# Fitting a nanobody to a helical surface of mixed chemistry

A helical surface that mixes hydrophobic side chains with charged ones poses an awkward problem. A binder has to cover the greasy parts without cutting the charges off from water, unless it can offer them new partners. The target here, a DUF4404 family protein from an Anaerolineae bacterium (possibly a single domain of it), presented such a surface to a 120-residue nanobody.

Every structure and binding effect below is a computed estimate, presumably reasonable but never measured.

Target sequence: MPKQELNDSLKRLQDEIKKTKTESEKQVLLDQLNDQIQQMFDEPEGEHHLSLRERLDEAIIHFKVEHPQLGQALEIAANSLSNTGI

Starting nanobody: QVQLQESGGGLVQAGGSLRLSCAASGSDFTINYAGWYRQAPGKQRELVAFINRKGDQEYANSVKGRFTISRDNAANTVYLQMNSLKPEDTAVYYCNVHVADPGGRRKSYWGQGTQVTVSS

Here is the predicted structure of the unmutated complex.
């Protein structure tokens, strides 16, 4: 089910964000992504999903090499968003 | 479906250069982002260079300043220019390409791998 796969990927991404320590600029980005994902879960009828895929896509470059598990989680979440049509 | 053709590998002396190419073919796709990975015998596959849709680039520390990833969107081709090659760069190099179709559907493809051997 695509919706459940999306939710699983977003939860896994939140877990990888919690495990990751990085420089302050990148940490602010991760905190903002985590907050947006949490708002999607807390208020599913809201517009918290808007621009999330684009923000995830833009984040990948910053973490792909140094934090490969986080980078993979970002990719899976972005791909799941795009494939779900949200 | 998208097919990838890697080329440009081979044997080179230390200090030399090689340029790898990864040409993607098929219908109705764009390359969203891509990376070059390498795998030496007995080691895990590692990402060495990454390029996103906007052309931003990131590199593993072991290759910074020596390798350059680039893309030609008209040719649907991704390149890795490898300069100042060292024996420790010896590996099979793989391109990984993430594409999107006009409807936004995404899929990932791996090339077959091309051997790079750097002799001292």
């Amino acid at each position: 089910m695509p919706k459940q796969e999306l939710n699983d990927s977003l939860k896994r991404l939140q877990d990888e964000i919690k495990k990751t320590k990085t420089e302050s600029e990148k940490q602010v980005l991760l905190d903002q992504l985590n907050d947006q994902i949490q708002q999607m879960f807390d208020e599913p009828e809201g517009e918290h999903h808007l621009s999330l895929r684009e923000r995830l896509d833009e984040a990948i470059i910053h973490f792909k090499v140094e934090h490969p598990q986080l980078g993979q989680a970002l990719e899976i979440a972005a791909n799941s968003l795009s494939n779900t049509g949200i | 479906q998208v097919q990838l053709q890697e080329s440009g590998g081979g044997l080179v002396q230390a200090g030399g250069s090689l340029r790898l190419s990864c040409a993607a073919s098929g219908s109705d796709f764009t390359i969203n982002y891509a990376g070059w990975y390498r795998q030496a015998p007995g080691k895990q596959r590692e990402l060495v260079a990454f390029i996103n849709r906007k052309g931003d680039q990131e590199y593993a520390n072991s290759v910074k300043g020596r390798f350059t990833i680039s893309r030609d969107n008209a040719a649907n081709t991704v390149y890795l220019q490898m300069n100042s090659l060292k024996p420790e760069d010896t590996a099979v190099y793989y391109c990984n390409v993430h594409v999107a179709d006009p409807g936004g559907r995404r899929k990932s493809y791996w090339g077959q791998g091309t051997q790079v051997t750097v002799s001292s």

Numbering runs sequentially along each chain and follows no antibody scheme. In the starting model, the binder's L47, F50 and E58 lay against a patch formed by target I60, I61, K64 and V65, while binder Y33 rested on target I60 and E75. The CDR3 loop reached a polar patch around target D57 and S82. Each trial mutated the best design so far and was judged against it.

## The CDR3 loop

Trial 1 made G104R, after which the binder showed a large predicted loss in affinity. The glycine backbone had hydrogen-bonded to target S82, whereas arginine found no lasting partner. Binder R106 also lost its hydrogen bonds to target N79 and S82, suggesting that the long side chain disturbed the loop.

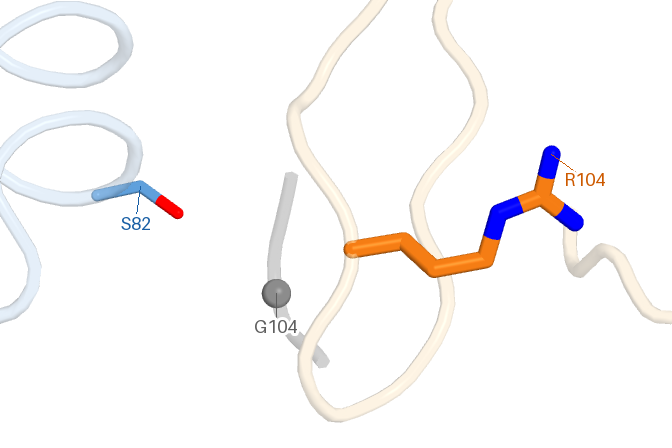
G104R beside target S82, with the old side chain in gray, the new one in orange and the target in blue. Dashes in these pictures mark polar contacts in a single prediction; the text follows the consensus of the predictions, so the two can differ.

In trial 2, N32P, D56N and R106N made the nanobody a far poorer predicted binder, with no reliable placement on the target. Binder N32 and D56 had only grazed target D57 and I61, respectively. R106 had formed a salt bridge with target D57, hydrogen bonds to N79 and S82, and a backbone hydrogen bond to N83. Losing it was a plausible cause, though the mutations were not separated.

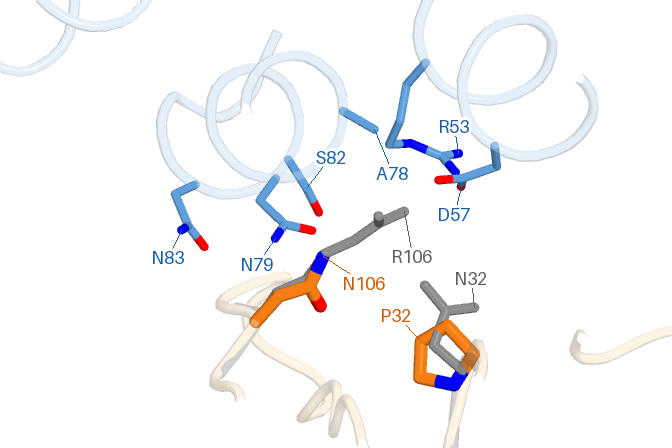
R106N and N32P laid onto the earlier pose, with target R53, D57, N79 and S82.

G104Y, in trial 3, appeared strongly unfavorable to modelled binding. Tyrosine merely brushed target S82 and N83, and the backbone hydrogen bond to S82 disappeared. Target N79 gained a hydrogen bond from binder H98 but lost the one from R106. As with arginine, bulk probably suited this loop position poorly.

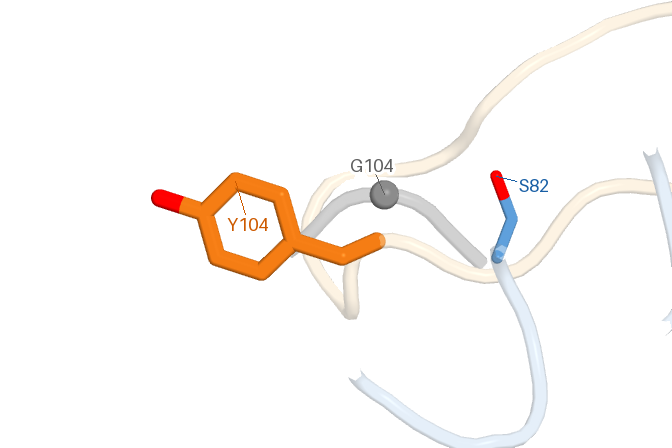
G104Y beside target S82.

Trial 4's R106Y was predicted to be highly unfavorable for binding. Tyrosine could not reproduce arginine's charge pairing with target D57, but the modelled complex was too uncertain to show what it did instead.

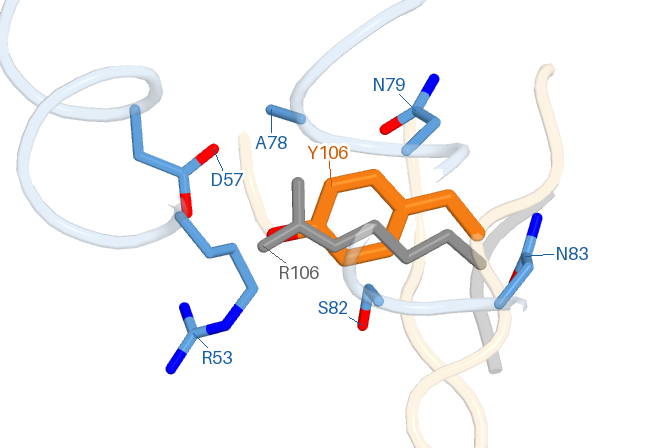
R106Y laid onto the earlier pose, with target R53, D57, N79 and S82.

## CDR2 and the hydrophobic patch

Following F50Q in trial 5, the complex showed impaired predicted binding. Phenylalanine had covered target I60, I61 and K64, while glutamine reached only I61. Binder Y33 gained a hydrogen bond to target E75 and binder D56 settled against I61, but binder E58 came near the like-charged target E66, and R106 lost its hydrogen bond to target N79. A polar amide was probably a poor cover for so much hydrocarbon.

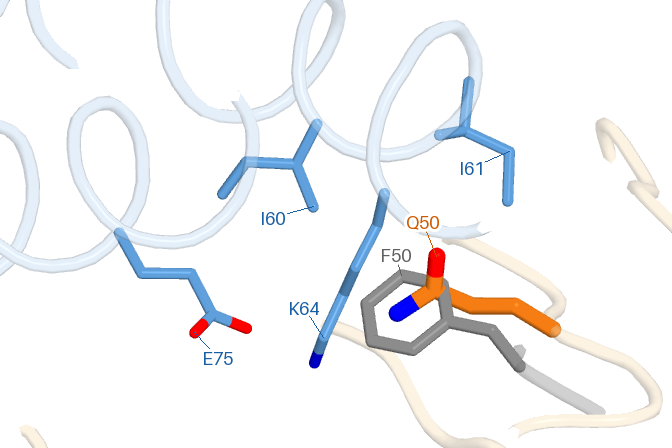
F50Q with target I60, I61, K64 and E75.

When it came to N52V in trial 6, computed binding got much worse. Asparagine had only skimmed target I61, yet the valine variant could not be placed with confidence. That faint contact did not explain so large an effect.

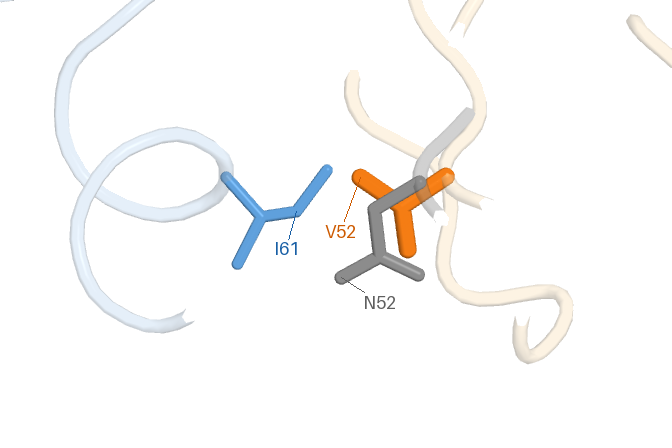
N52V beside target I61.

After F50I in trial 7, the binder showed a predicted gain in affinity and became the best design so far. Isoleucine kept target I61 and K64 but gave up I60. Binder N52 now leaned on target I61, and Y33 hydrogen-bonded to target E75. Binder E58 left target V65, and R106 lost its hydrogen bond to target N79, which was evidently dispensable.

The Y33 bond had also appeared with glutamine, so it was not enough by itself. Isoleucine may have succeeded by making room for its neighbors while keeping the position hydrophobic.

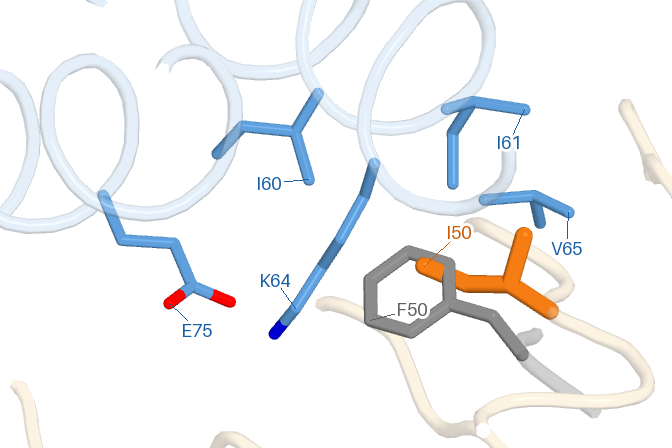
F50I with target I60, I61, K64, V65 and E75.

## Position 106 and the polar patch

Relative to the design now carrying I50, R106K in trial 8 made a poorer predicted binder. Lysine preserved the salt bridge to target D57 and the hydrogen bonds to S82 and N83, but no longer lay against R53 and N79. New contacts elsewhere, including a salt bridge from binder E58 to target K26, did not compensate. Arginine's broad, flat guanidinium group seemed to supply something beyond charge.

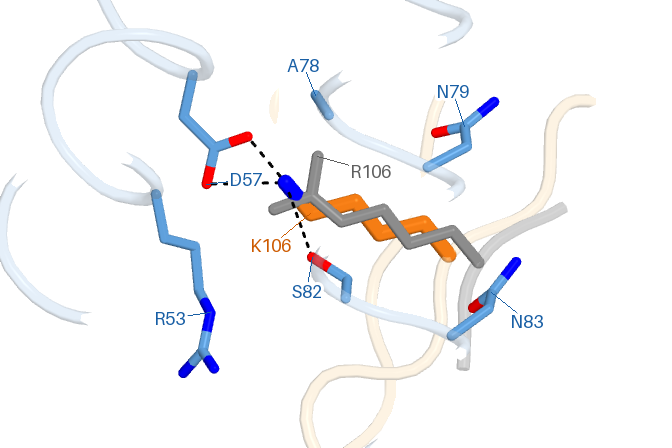
R106K with target R53, D57, N79, S82 and N83.

Trial 9 combined Y33G, D56N and R106D, which appeared very unfavorable to modelled binding. No dependable arrangement of the complex emerged. Glycine removed the ring that had rested on target I60 and E75, and aspartate put a negative charge at the position that had paired with target D57. Either could have hurt, and the change at the lightly engaged binder D56 could not be judged separately.

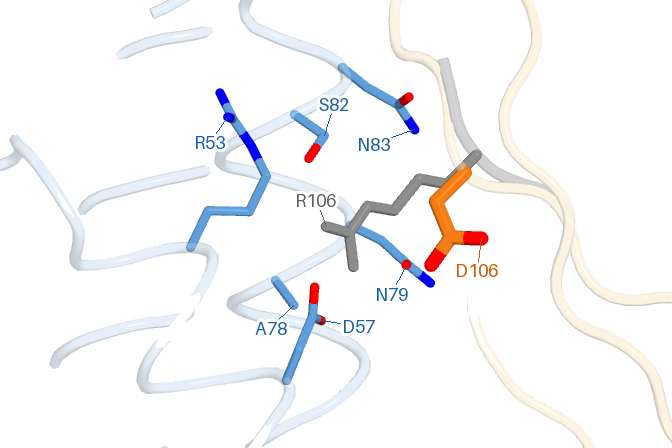
R106D laid onto the earlier pose, with target R53, D57, N79 and S82.

N52L, Y59N and R106K, together in trial 10, were predicted to be strongly unfavorable for binding. Binder N52 had sat against target I61 and Y59 had grazed V65, but the variant's contacts were too uncertain to read. Since R106K alone had done less damage, one or both CDR2 mutations probably added to the loss.

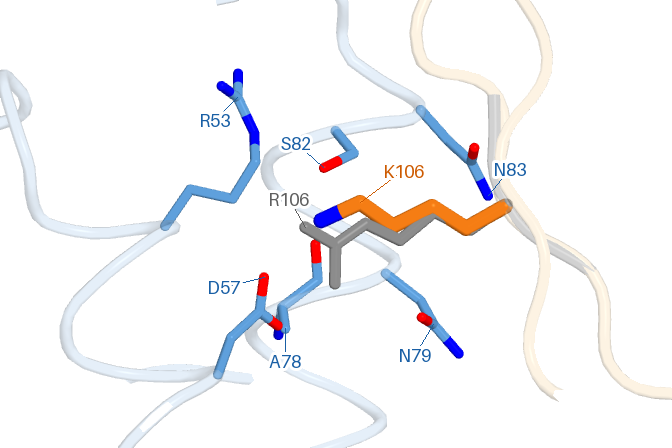
R106K laid onto the earlier pose, with target R53, D57, N79 and S82.

Following R106Y in trial 11, this time alongside I50, the complex showed impaired predicted binding. Tyrosine hydrogen-bonded to target R53 and D57 and lay against both, as well as A78, while binder G104 regained its backbone bond to target S82. Gone were the salt bridge and arginine's own bonds to S82 and N83. The loss was milder than in trial 4, but a neutral hydrogen bond again seemed no substitute for arginine's network.

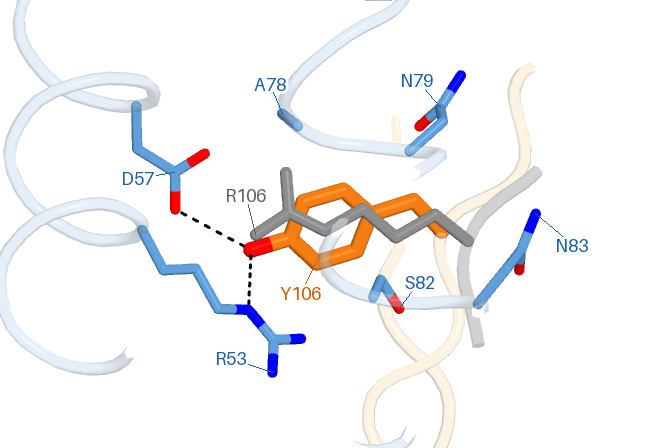
R106Y with target R53, D57, A78, S82 and N83.

## Across CDR1 and CDR2

With N32R, I50F and Y59H in trial 12, computed binding got worse. Binder R32 turned a faint contact with target D57 into a salt bridge, but also approached the positive target R53. H59, like the tyrosine before it, hardly reached target V65. Phenylalanine recovered target I60, while the Y33 bond to target E75 and the N52 contact with I61 vanished. Undoing trial 7 may have been enough to account for the result.

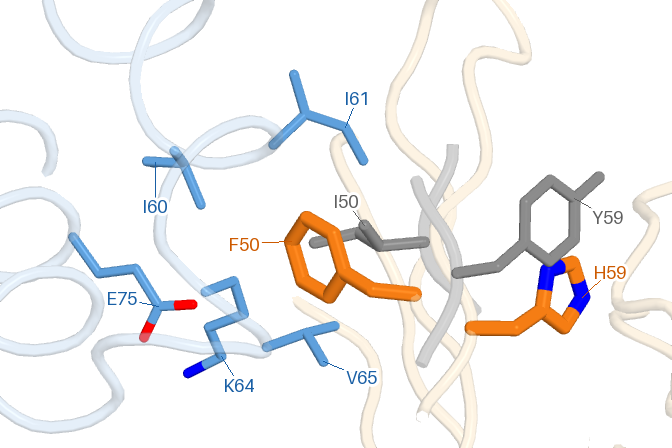
I50F and Y59H with target I60, I61, K64, V65 and E75.

After I51D in trial 13, predicted affinity was about level with the best design so far, and the mutation was not kept. Both side chains made only glancing contact with target I61, which may explain why so drastic a chemical change mattered so little. Binder Y33 and D56 moved against I61 without evident benefit.

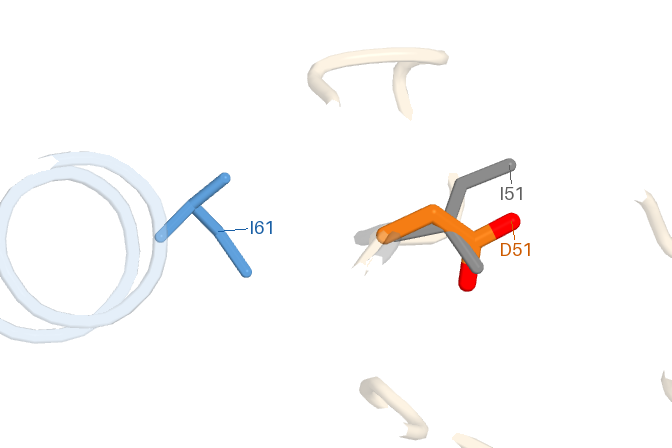
I51D beside target I61.

In trial 14, Y33R made the nanobody a poorer predicted binder. Arginine still lay on target I60 and E75, and replaced the hydrogen bond to E75 with a salt bridge. However, binder Y37 lost its hydrogen bond to target K64, even as D56 gained contact with target I61. A flexible charged chain may have been a worse cover for I60 than a rigid ring, and salt bridges often gain little once the cost of shedding water is paid.

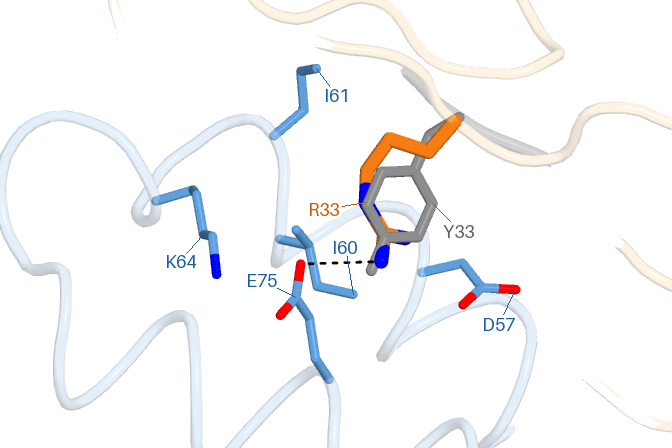
Y33R with target D57, I60, I61, K64 and E75.

## The edges of CDR2 and CDR3

Trial 15 brought Y59P, G104R and R106G, a set that appeared highly unfavorable to modelled binding. The nanobody had no trustworthy position on the target. Glycine removed the side chain that paired with target D57, G104R had already been costly alone, and proline could have strained the backbone near target V65. Their shares of the loss remained unknown.

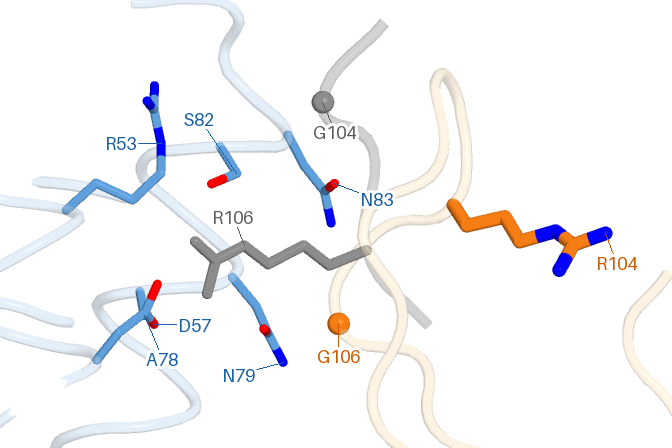
R106G and G104R laid onto the earlier pose, with target R53, D57, S82 and N83.

D56M, G104S and R105K, in trial 16, were predicted to be favorable for binding, and all three were kept. Where aspartate had only grazed target I61, methionine stretched across target E58, I61 and H62. Serine settled against target S82, which glycine had by then only brushed. Position 105 stayed marginal beside target N83, and R106 lost its backbone bond to that residue. Trading a negative charge near target E58 for a flexible hydrophobic chain was a plausible source of the gain, but no variant isolated it.

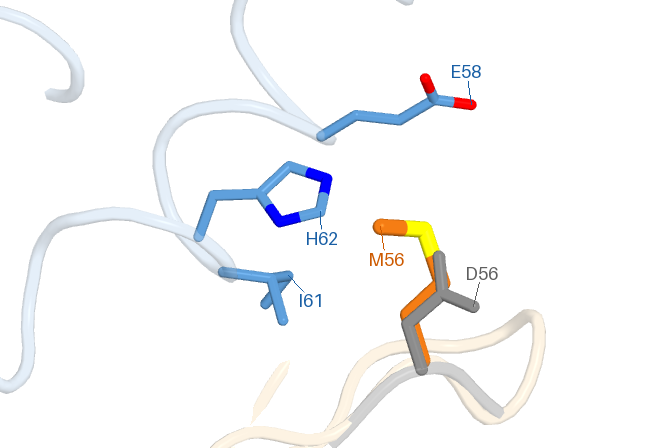
D56M with target E58, I61 and H62.

## The whole interface

The best design overall came from trial 16 and carried F50I, D56M, G104S and R105K. It was predicted to bind far better than the starting nanobody, through a confidently modelled interface.

Final nanobody: QVQLQESGGGLVQAGGSLRLSCAASGSDFTINYAGWYRQAPGKQRELVAIINRKGMQEYANSVKGRFTISRDNAANTVYLQMNSLKPEDTAVYYCNVHVADPGSKRKSYWGQGTQVTVSS

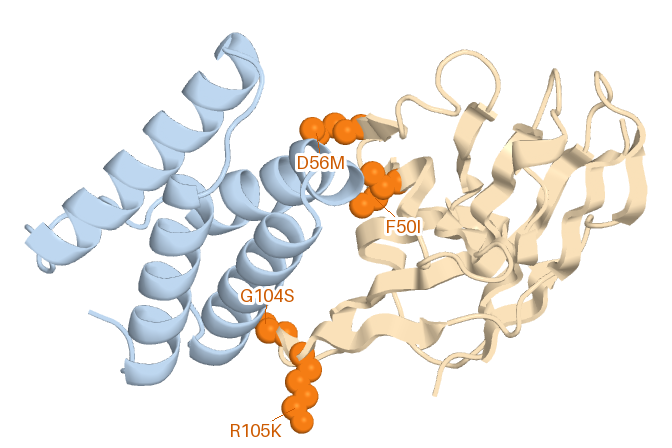
The final complex, with the target in pale blue, the binder in pale orange and the side chains that differ from the start as orange spheres.

On the hydrophobic patch, the predictions favored isoleucine at binder position 50 over phenylalanine or glutamine, and tyrosine over arginine at 33, where it covered target I60 and hydrogen-bonded to E75. Methionine at 56 extended that cover as part of a favorable combination. Asparagine was best left at 52, since valine alone and leucine in combination both fared badly.

Several positions that were never mutated supported the final model. Framework L47 lay on target K64 and V65, and Y37 hydrogen-bonded to K64. Binder K54 formed salt bridges with target E54 and E58, while binder E58 paired with target K26.

On the polar patch, the predictions favored arginine at binder position 106, linking target D57 and S82, with a small residue such as glycine or serine at 104. They argued against bulk at 104 and against every design that replaced R106, even with lysine.